Nanobody variants against Protein DPCD

The site on Protein DPCD posed a problem of mixed chemistry. Acidic and basic side chains lay among tryptophans, prolines and exposed backbone, spread over helices, strands and loops. A binder had to cover this surface while making up for the water it displaced from polar groups.

Target sequence: MAVQSWSDVLKSSKKTALIHDGKRKIHYLFTDGKEMAEEYDLKTDELIVRKWRHKSTLGVQGSWLLEVGESLAGPVASLESDMIKENSSNPVFMRKDTKTSFQWRIRNLSYPKDVFSVSLDHSERCIIIKTSNKKYYKKFNIPDLDRSQLPLDDSALSFTHANNTLIVSYKKPEEILTFEQELLKELKKLKGSAEGDVDCKTQ

Starting nanobody (VHH) sequence: QLQLVESGGGLVQAGGSMRLSCAASGSVSGYYMGWHRQAPGKQRELVAAILGKNTYYDDSVKGRFTISRDNTKNTVYLQMNSLKVEDTAVYYCARRDYAVDYPRYWGQGTQVTVSS

Here is the predicted structure of the unmutated complex.
């Protein structure tokens, strides 16, 4: 009946690894049947994709929900909206971290920089992006901080705008940096299958 | 599927106290748990929330309400003191999943009625 940390939850998951197309791909099966899939660039060790899938078949979708990476498909259930159709002129939201910061990019935002407001909503534990011209609004959480039960820090949040792209950054607290280094170290110990290696089964 | 069941509501005199409970069929530990309320003719509003050591309270209840949890019983509590007539509402327990910015799971609600 011990309270589990996020690190303990990850340790208790069944992990399989695959090296394919220059990426380390990790699949996690958690004890409650939830799944997570991650992709790391083999050369840089940067996280490219993190996505989630619920096990439940009782009216809950079995599709993957993207947390990190770029959505390339049509309408997909997202954290913010369902059934919204994209076109090339609409803002495109994606998350792509650096080693030291969580980062989100919103492309196709052709507004002057001074109309943007980027702030934290501490009660909802979300980042709020809005414009004074009222043409753009986006609300999203920082799941890594929620999973690690860490407070939000206004001083960690910043943004820039250039080339019609808004880049929002949140500096990773030391707890997150340490956790990510430890996790990657453990993931590299997993035996993986290389593309085209049909004779090699796991030991 | 996670189930949330609220209890502890009822009729109470203004100035009184009441404790609401939210029993979960799964873990509440490590999740953003909240109490919301909806008064007649009004929109549902967040009243209190807890994640780890982090708590939030709406200004209208700060100092009077306390959110807490018992991880071994998978239960979240709302202790309501110094109740006012304007606290009359249906109170809902909610849990937010890791990857979303809104509560994914809601209870059925429990009525709290504060009489003057």
């Amino acid at each position: 009946m011990a309270v589990q940390s996020w690190s303990d939850v990850l340790k208790s998951s069944k992990k399989t690894a695959l090296i394919h197309d220059g990426k380390r791909k990790i699949h996690y099966l958690f004890t409650d049947g939830k799944e997570m899939a991650e992709e790391y660039d083999l050369k840089t060790d940067e996280l490219i994709v993190r996505k989630w899938r619920h096990k439940s078949t009782l009216g809950v979708q079995g599709s993957w929900l993207l947390e990190v990476g770029e959505s390339l498909a049509g309408p997909v259930a997202s954290l913010e909206s369902d059934m919204i159709k994209e076109n090339s002129s609409n803002p495109v939201f994606m998350r792509k971290d650096t080693k030291t910061s969580f980062q989100w990019r919103i492309r196709n935002l052709s507004y002057p920089k001074d109309v943007f407001s980027v702030s934290l909503d501490h009660s909802e534990r979300c980042i709020i992006i809005k414009t004074s011209n009222k043409k753009y609004y986006k609300k999203f959480n920082i799941p890594d901080l929620d999973r690690s039960q860490l407070p939000l820090d206004d001083s960690a949040l910043s943004f820039t705008h250039a080339n019609n792209t808004l880049i929002v950054s949140y500096k990773k607290p030391e707890e997150i940096l340490t956790f990510e280094q430890e996790l990657l170290k453990e993931l590299k110990k997993l035996k993986g299958s290389a593309e085209g290696d049909v004779d090699c089964k796991t030991q | 599927q996670l189930q949330l069941v609220e209890s502890g509501g009822g009729l109470v005199q203004a100035g009184g106290s009441m404790r609401l409970s939210c029993a979960a069929s799964g873990s509440v530990s490590g999740y953003y748990m909240g109490w919301h309320r909806q008064a007649p003719g009004k929109q549902r509003e967040l009243v209190a929330a807890i994640l780890g050591k982090n708590t939030y309270y709406d200004d209208s209840v700060k100092g009077r309400f306390t959110i807490s949890r018992d991880n071994t019983k998978n239960t979240v509590y709302l202790q309501m003191n110094s109740l006012k007539v304007e606290d009359t509402a249906v109170y809902y327990c909610a849990r937010r999943d890791y990857a979303v910015d809104y509560p994914r799971y809601w209870g059925q609600g429990t009525q709290v009625t504060v009489s003057s």

Nothing was measured at the bench; all structures and effects on binding were a model's predictions. Residues were numbered sequentially along each chain, not by an antibody scheme. Each mutant was made from the parent sequence, meaning the best design at that point, and the binder's three variable loops are called CDR1, CDR2 and CDR3.

Mutant 1. In comparison to the parent sequence, the binder carrying Tyr56Met showed a large loss of predicted affinity. In CDR2, Tyr56 had rested against target Ser123, and with methionine there the nanobody could not be placed reliably. A flexible chain may have been a poor substitute for a flat ring against this target loop. The swap was dropped.

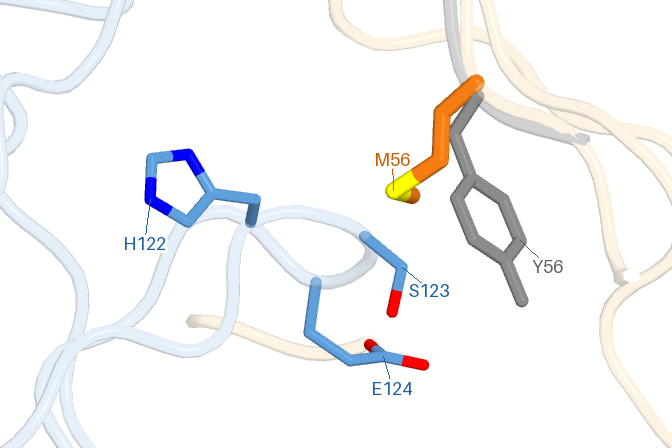
Tyr56Met overlaid on the parent pose near target His122, Ser123 and Glu124, with the old side chain gray, the new one orange and target residues blue. The close-ups each come from a single predicted structure, whose polar contacts are dashed; the discussion ignores those that don't recur across predictions.

Mutant 2. Modelled binding under Leu51Asp + Val100Gly + Asp101Ile was severely impaired. Leu51 in CDR2 had lain against target Arg125, Asp146 and Gln149. In CDR3, the Val100 backbone had hydrogen-bonded to target Asn141, and Asp101 had touched target Phe140 and Asn141. No dependable complex emerged. A new carboxylate near target Asp146 or a loop loosened by glycine could have been responsible, but neither was isolated. The parent sequence stood.

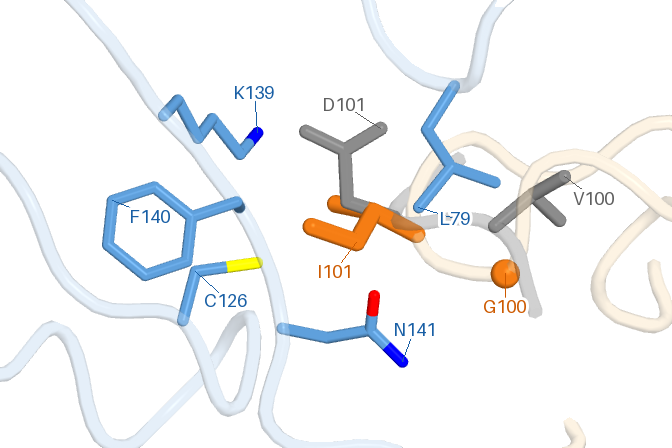
Asp101Ile and Val100Gly overlaid on the parent pose, near target Lys139, Phe140 and Asn141.

Mutant 3. The Ala99Asp variant was built from the parent sequence and was predicted to be much the weaker binder. Ala99 in CDR3 had sat against target Trp52, whereas the mutant had no clear binding position. Pressing a charge against that ring, with target Glu67 nearby, probably cost hydration and offered little in return. Alanine stayed.

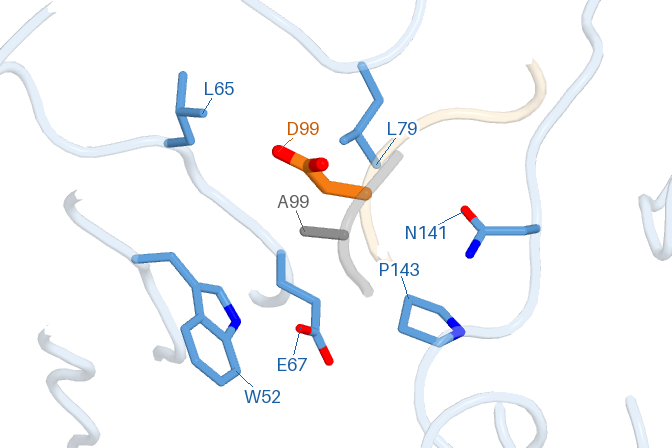
Ala99Asp overlaid on the parent pose, near target Trp52, Leu65 and Glu67.

Mutant 4. The binder carrying Ser29Ile + Leu51Tyr + Arg96Asn showed a steep fall in computed affinity relative to the parent sequence. Ser29 in CDR1 had only grazed target Val3, while Leu51 was well engaged. Arg96 in CDR3 had formed a salt bridge with target Asp146 and a hydrogen bond to the target's Glu124 backbone, despite the like charge of target Arg125 close by. The mutant's placement was uncertain. Losing the arginine or crowding position 51 were both plausible causes, and all three swaps were discarded.

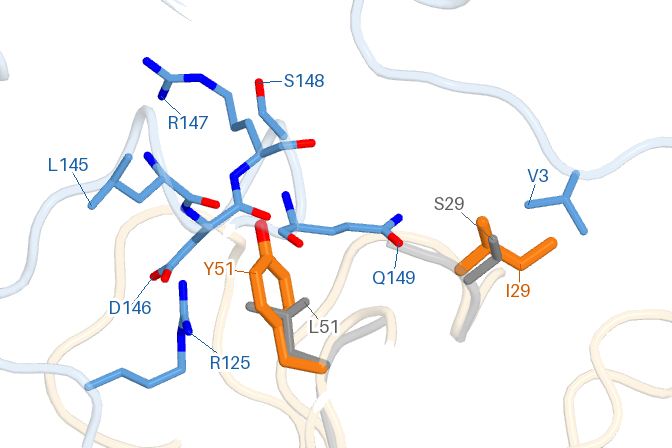
Leu51Tyr and Ser29Ile overlaid on the parent pose, with target Val3, Arg125, Asp146 and Gln149.

Mutant 5. Predicted binding under Asp101Thr was roughly preserved. Threonine kept the aspartate's contacts with target Phe140 and Asn141 and also reached target Cys126. This suggested that the negative charge at this CDR3 position contributed little. With no clear advantage to the swap, the parent sequence retained Asp101.

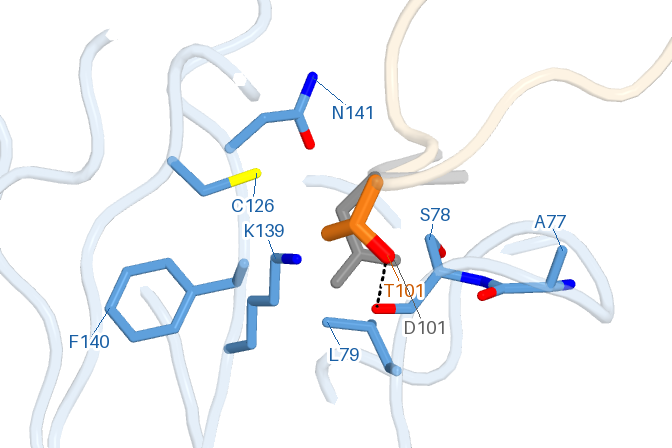
Asp101Thr beside target Cys126, Phe140 and Asn141.

Mutant 6. The Tyr31His + Tyr32Leu + Asp101Arg variant was built from the parent sequence. Toward the target, it was modelled as the weaker binder. In CDR1, Tyr31 had hydrogen-bonded to target Lys34, while Tyr32 had bonded to the backbone of target Ser123 and leaned on target Arg125. The new contacts could not be read with confidence. Removing both phenolic side chains may have mattered, though the added arginine could not be excluded. None of the swaps was kept.

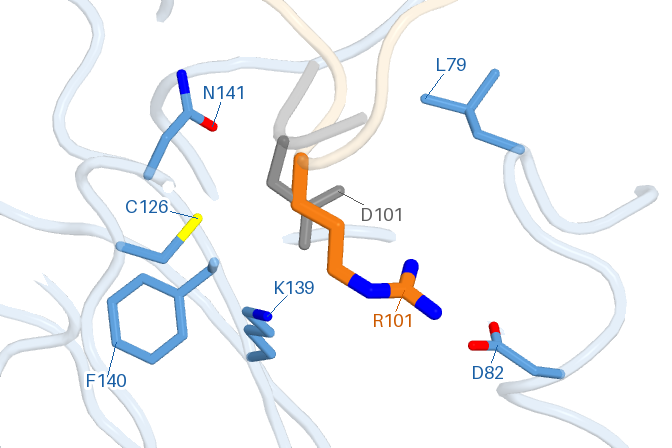
Asp101Arg with target Asp82, Lys139, Phe140 and Asn141.

Mutant 7. Compared with the parent sequence, the binder carrying Gly52Tyr + Tyr56Ser + Asp101Ser showed a large predicted loss of affinity. Gly52 in CDR2 had just brushed target Gln149, and the mutant found no convincing orientation. The result fitted a need for the Tyr56 ring against target Ser123, but new bulk at position 52 might also have distorted the loop. The mutant was set aside.

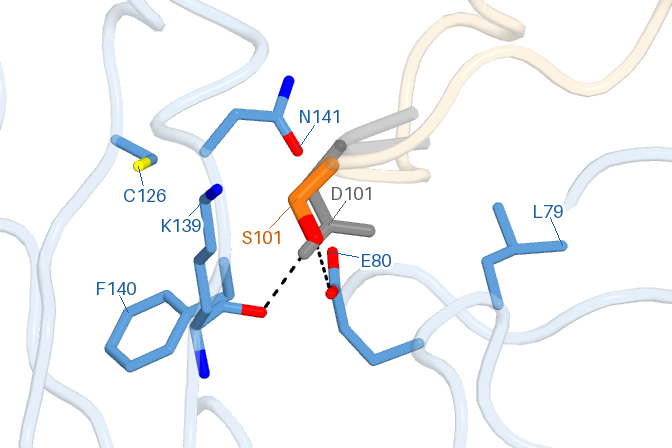
Asp101Ser with target Leu79, Glu80, Phe140 and Asn141.

Mutant 8. Computed binding under Asp97Thr was badly impaired. Asp97 in CDR3 had hydrogen-bonded to target His54, and the threonine version gave no trustworthy complex. A neutral, branched side chain apparently could not stand in for the carboxylate, whether because of charge, reach or loop shape. Asp97 remained.

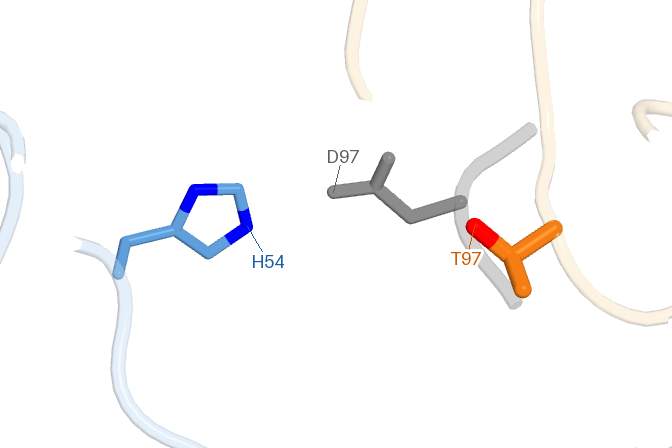
Asp97Thr overlaid on the parent pose, beside target His54.

Mutant 9. The Val100Pro variant was built from the parent sequence. Toward the target, it was predicted to be by far the stronger binder. The backbone hydrogen bond from Val100 to target Asn141 gave way to proline packing against target Glu67 and Pro143. Other CDR3 contacts changed too: Asp97 gained a salt bridge with target Lys34, the Tyr98 backbone bonded to target Arg147, and Tyr102 met target His54, while Asp101 left target Phe140 and Asn141. Proline restricts backbone rotation, so it may have held the loop in a better-fitting shape. This mutant became the parent sequence.

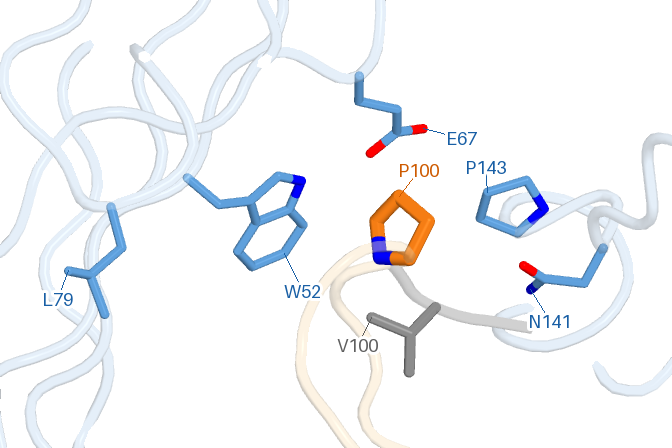
Val100Pro among target Trp52, Glu67, Asn141 and Pro143.

Mutant 10. In comparison to the parent sequence, the binder carrying Gly30Leu showed a gain in predicted affinity. Gly30 in CDR1 had made only glancing contact with target Val3, Gln4, Asp146 and Gln149. Leucine settled against target Ser5, Trp6 and Val9, probably burying nonpolar surface that glycine could not cover. Binder Ser29 also traded a hydrogen bond to the target's Gln4 backbone for one from its own backbone to target Gln149. Leu30 was carried forward with Pro100.

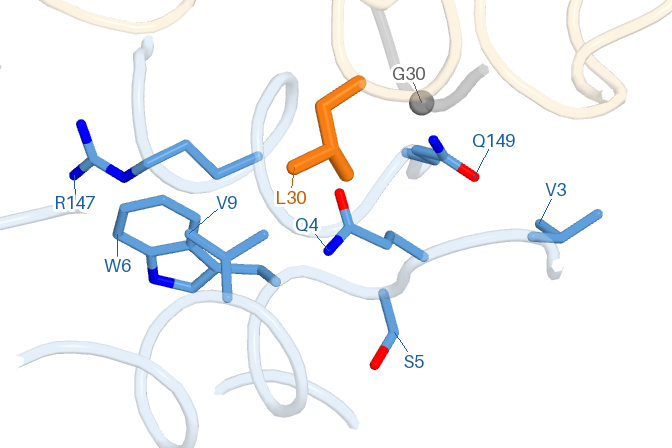
Gly30Leu beside target Ser5, Trp6 and Val9.

Mutant 11. Under Leu30Ile + Leu51Ile + Gly52Leu, modelled binding was greatly impaired. Leu30 had covered the patch around target Trp6, and Leu51 the one around target Asp146, but the mutant could not be positioned with any certainty. Isoleucine is about as hydrophobic as leucine yet branches nearer the backbone, so shape was a likelier cause than polarity. Replacing Gly52 could equally have been responsible. The parent sequence was unchanged.

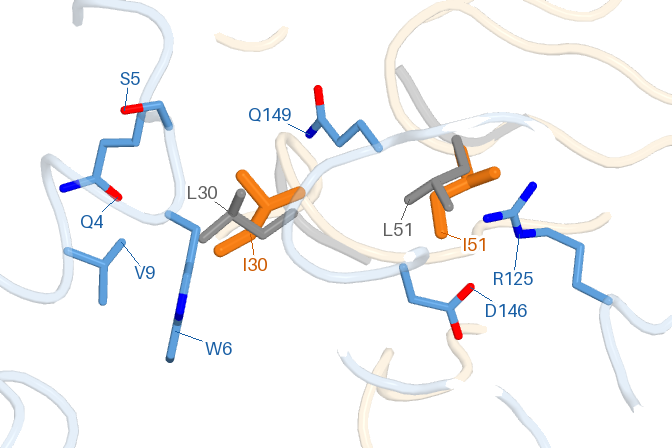
Leu30Ile and Leu51Ile overlaid on the parent pose, with target Trp6, Val9, Arg125 and Asp146.

Mutant 12. The Asn54Glu variant, built from the parent sequence, was computed to be the weaker binder. Asn54 in CDR2 had hydrogen-bonded to the backbone of target Gln149, whereas glutamate merely skimmed target Pro151. Elsewhere, binder Tyr98 gained a hydrogen bond to target Asp32, and binder Arg95 came near the like charge of target Lys34. The swap seemed to surrender a polar contact without supplying useful packing in its place, and it was not kept.

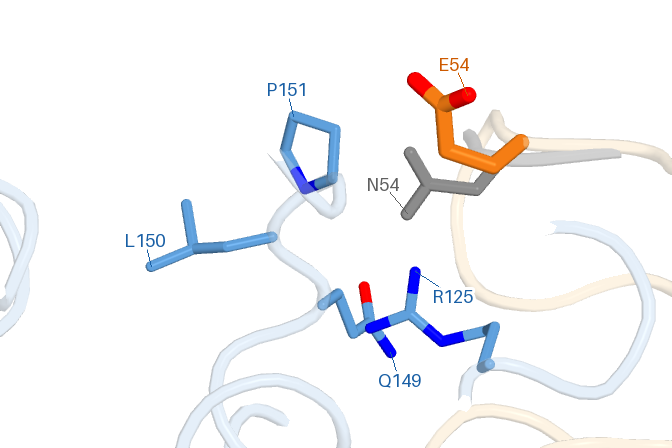
Asn54Glu near target Gln149, Leu150 and Pro151.

Mutant 13. Against the parent sequence, the binder carrying Leu30Tyr showed a loss of predicted affinity. Tyrosine still touched target Val9 but gave up leucine's contacts with target Ser5 and Trp6. The long, rigid ring presumably fitted this patch less closely than the compact aliphatic side chain had. The swap was rejected.

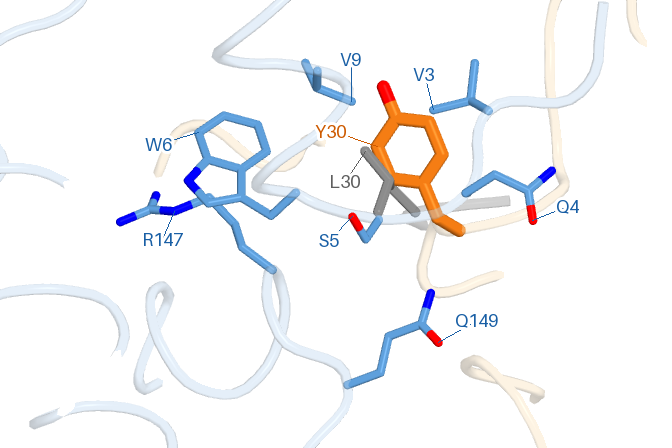
Leu30Tyr beside target Ser5, Trp6 and Val9.

Mutant 14. Binding under Tyr56Lys + Arg96Tyr + Asp97Asn was predicted to be heavily impaired. The swaps removed the ring that had rested on target Ser123, along with the charges that had paired binder Arg96 with target Asp146 and binder Asp97 with target Lys34. No reliable arrangement was obtained. Any of these losses could have contributed, and the parent sequence stood.

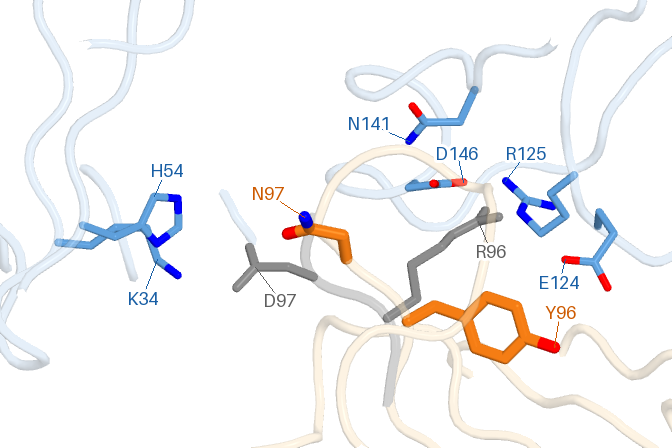
Arg96Tyr and Asp97Asn overlaid on the parent pose, with target Lys34, His54, Glu124 and Asp146.

Mutant 15. The Arg96Tyr variant was built from the parent sequence. Toward the target, it was modelled as much the weaker binder. Arg96 had linked target Asp146, through a salt bridge, to the backbone of target Glu124 and Arg125, through hydrogen bonds. This swap alone left the complex poorly defined, suggesting that the site needed the charge and hydrogen-bond donors of a guanidinium group. Arginine was retained.

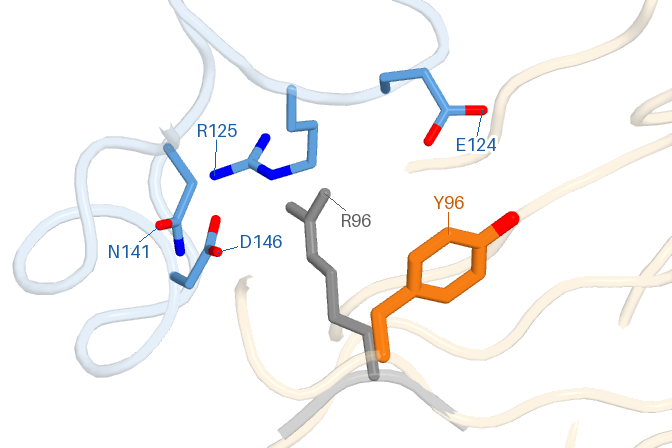
Arg96Tyr overlaid on the parent pose, near target Glu124, Arg125 and Asp146.

Mutant 16. Relative to the parent sequence, the binder carrying Tyr56Arg + Tyr98Val + Arg104Ala showed a large drop in computed affinity. Arg56 brought positive charge close to target Arg125, where tyrosine had touched target Ser123, and Ala104 in CDR3 lost the salt bridge to target Glu124. Val98 kept the tyrosine's contacts with target Trp6, Lys34, Trp52 and Arg147. The nanobody shifted, separating its Leu51 from target Asp146 and breaking the bond from its Asn54 to target Gln149. The contacts pointed toward the charge changes, although no swap was isolated. None was adopted.

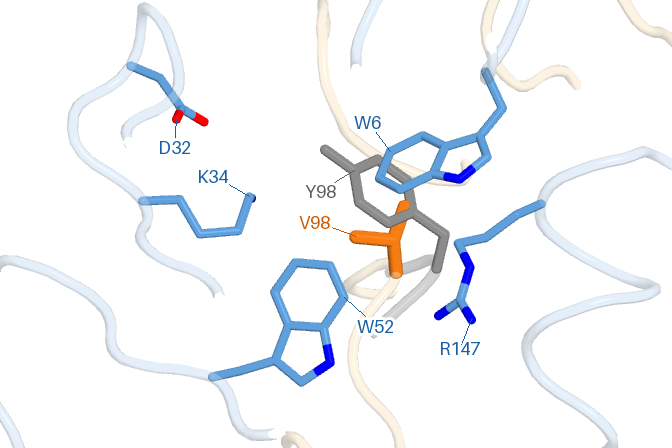
Tyr98Val among target Trp6, Lys34, Trp52 and Arg147.

Mutant 17. Predicted binding under Leu30Gly + Asn54Leu + Ala99Ile was improved. Leu54 exchanged the hydrogen bond to target Gln149 for packing against target Leu150 and Pro151. Ile99 kept alanine's contact with target Trp52 and extended to target Lys34, to which binder Tyr31 gained a hydrogen bond. Gly30 abandoned the patch around target Trp6, and binder Ser29 lost its bond to target Gln149. Binder Tyr98 and Pro100 also stopped packing against target Lys34 and Trp52, respectively. Since leucine had earlier outperformed glycine at position 30, nonpolar contact at 54, 99 or both probably outweighed the reversal. All three swaps entered the parent sequence.

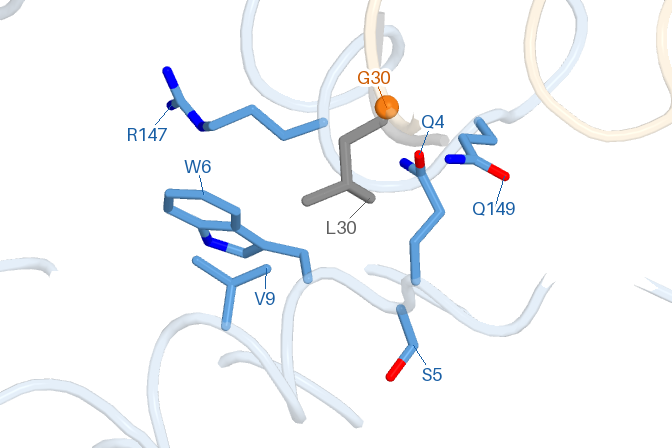
Leu30Gly near target Ser5, Trp6, Val9 and Gln149.

Mutant 18. The Leu54Phe variant was built from the parent sequence and was predicted to be the weaker binder. Phenylalanine lay against target Leu150 and Pro151 just as leucine had, so the contacts did not explain the difference. Leu54 stayed.

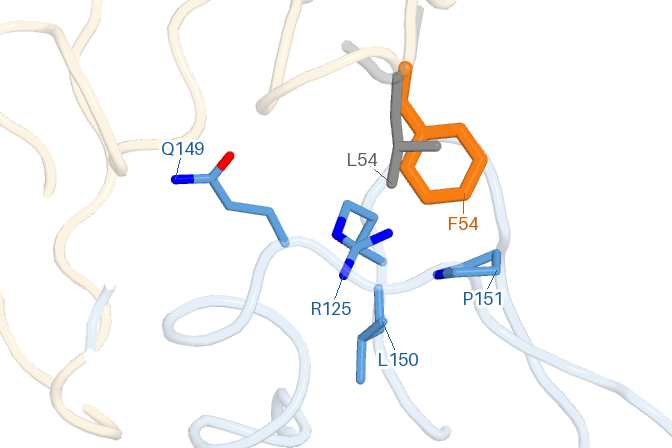
Leu54Phe beside target Leu150 and Pro151.

The best design overall was mutant 17, which differed from the start by Asn54Leu + Ala99Ile + Val100Pro and was predicted to bind far better, with a confidently modelled interface.

Final sequence: QLQLVESGGGLVQAGGSMRLSCAASGSVSGYYMGWHRQAPGKQRELVAAILGKLTYYDDSVKGRFTISRDNTKNTVYLQMNSLKVEDTAVYYCARRDYIPDYPRYWGQGTQVTVSS

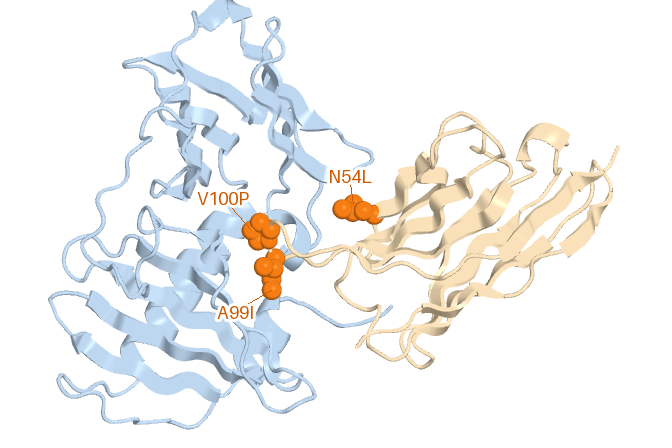
The whole final complex, with the target pale blue, the binder pale orange and the side chains that differ from the start as orange spheres.

For this target, the predictions favored a binder whose CDR3 combined paired charges with nonpolar packing. Binder Arg96, Asp97 and Arg104 formed salt bridges with target Asp146, Lys34 and Glu124, respectively, and single swaps supported the importance of the first two residues. Proline at 100, against target Glu67 and Pro143, gave the largest predicted gain. Beside it, Tyr98 and a nonpolar residue at 99 covered target Trp52, while position 101 tolerated threonine.

In CDR2, the favored residues were leucine at 51, glycine at 52, leucine at 54 against target Leu150 and Pro151, and tyrosine at 56 against target Ser123. In CDR1, Tyr31 and Tyr32 supplied hydrogen bonds, and leucine at 30 helped on its own but was absent from the best design. The evidence for positions 31, 32, 51, 52, 98 and 104 came only from contacts and combined swaps. The predictions argued against acidic side chains at 54 or 99, aromatic replacements for leucine at 30 or 54, and giving up Tyr56, Arg96 or Asp97.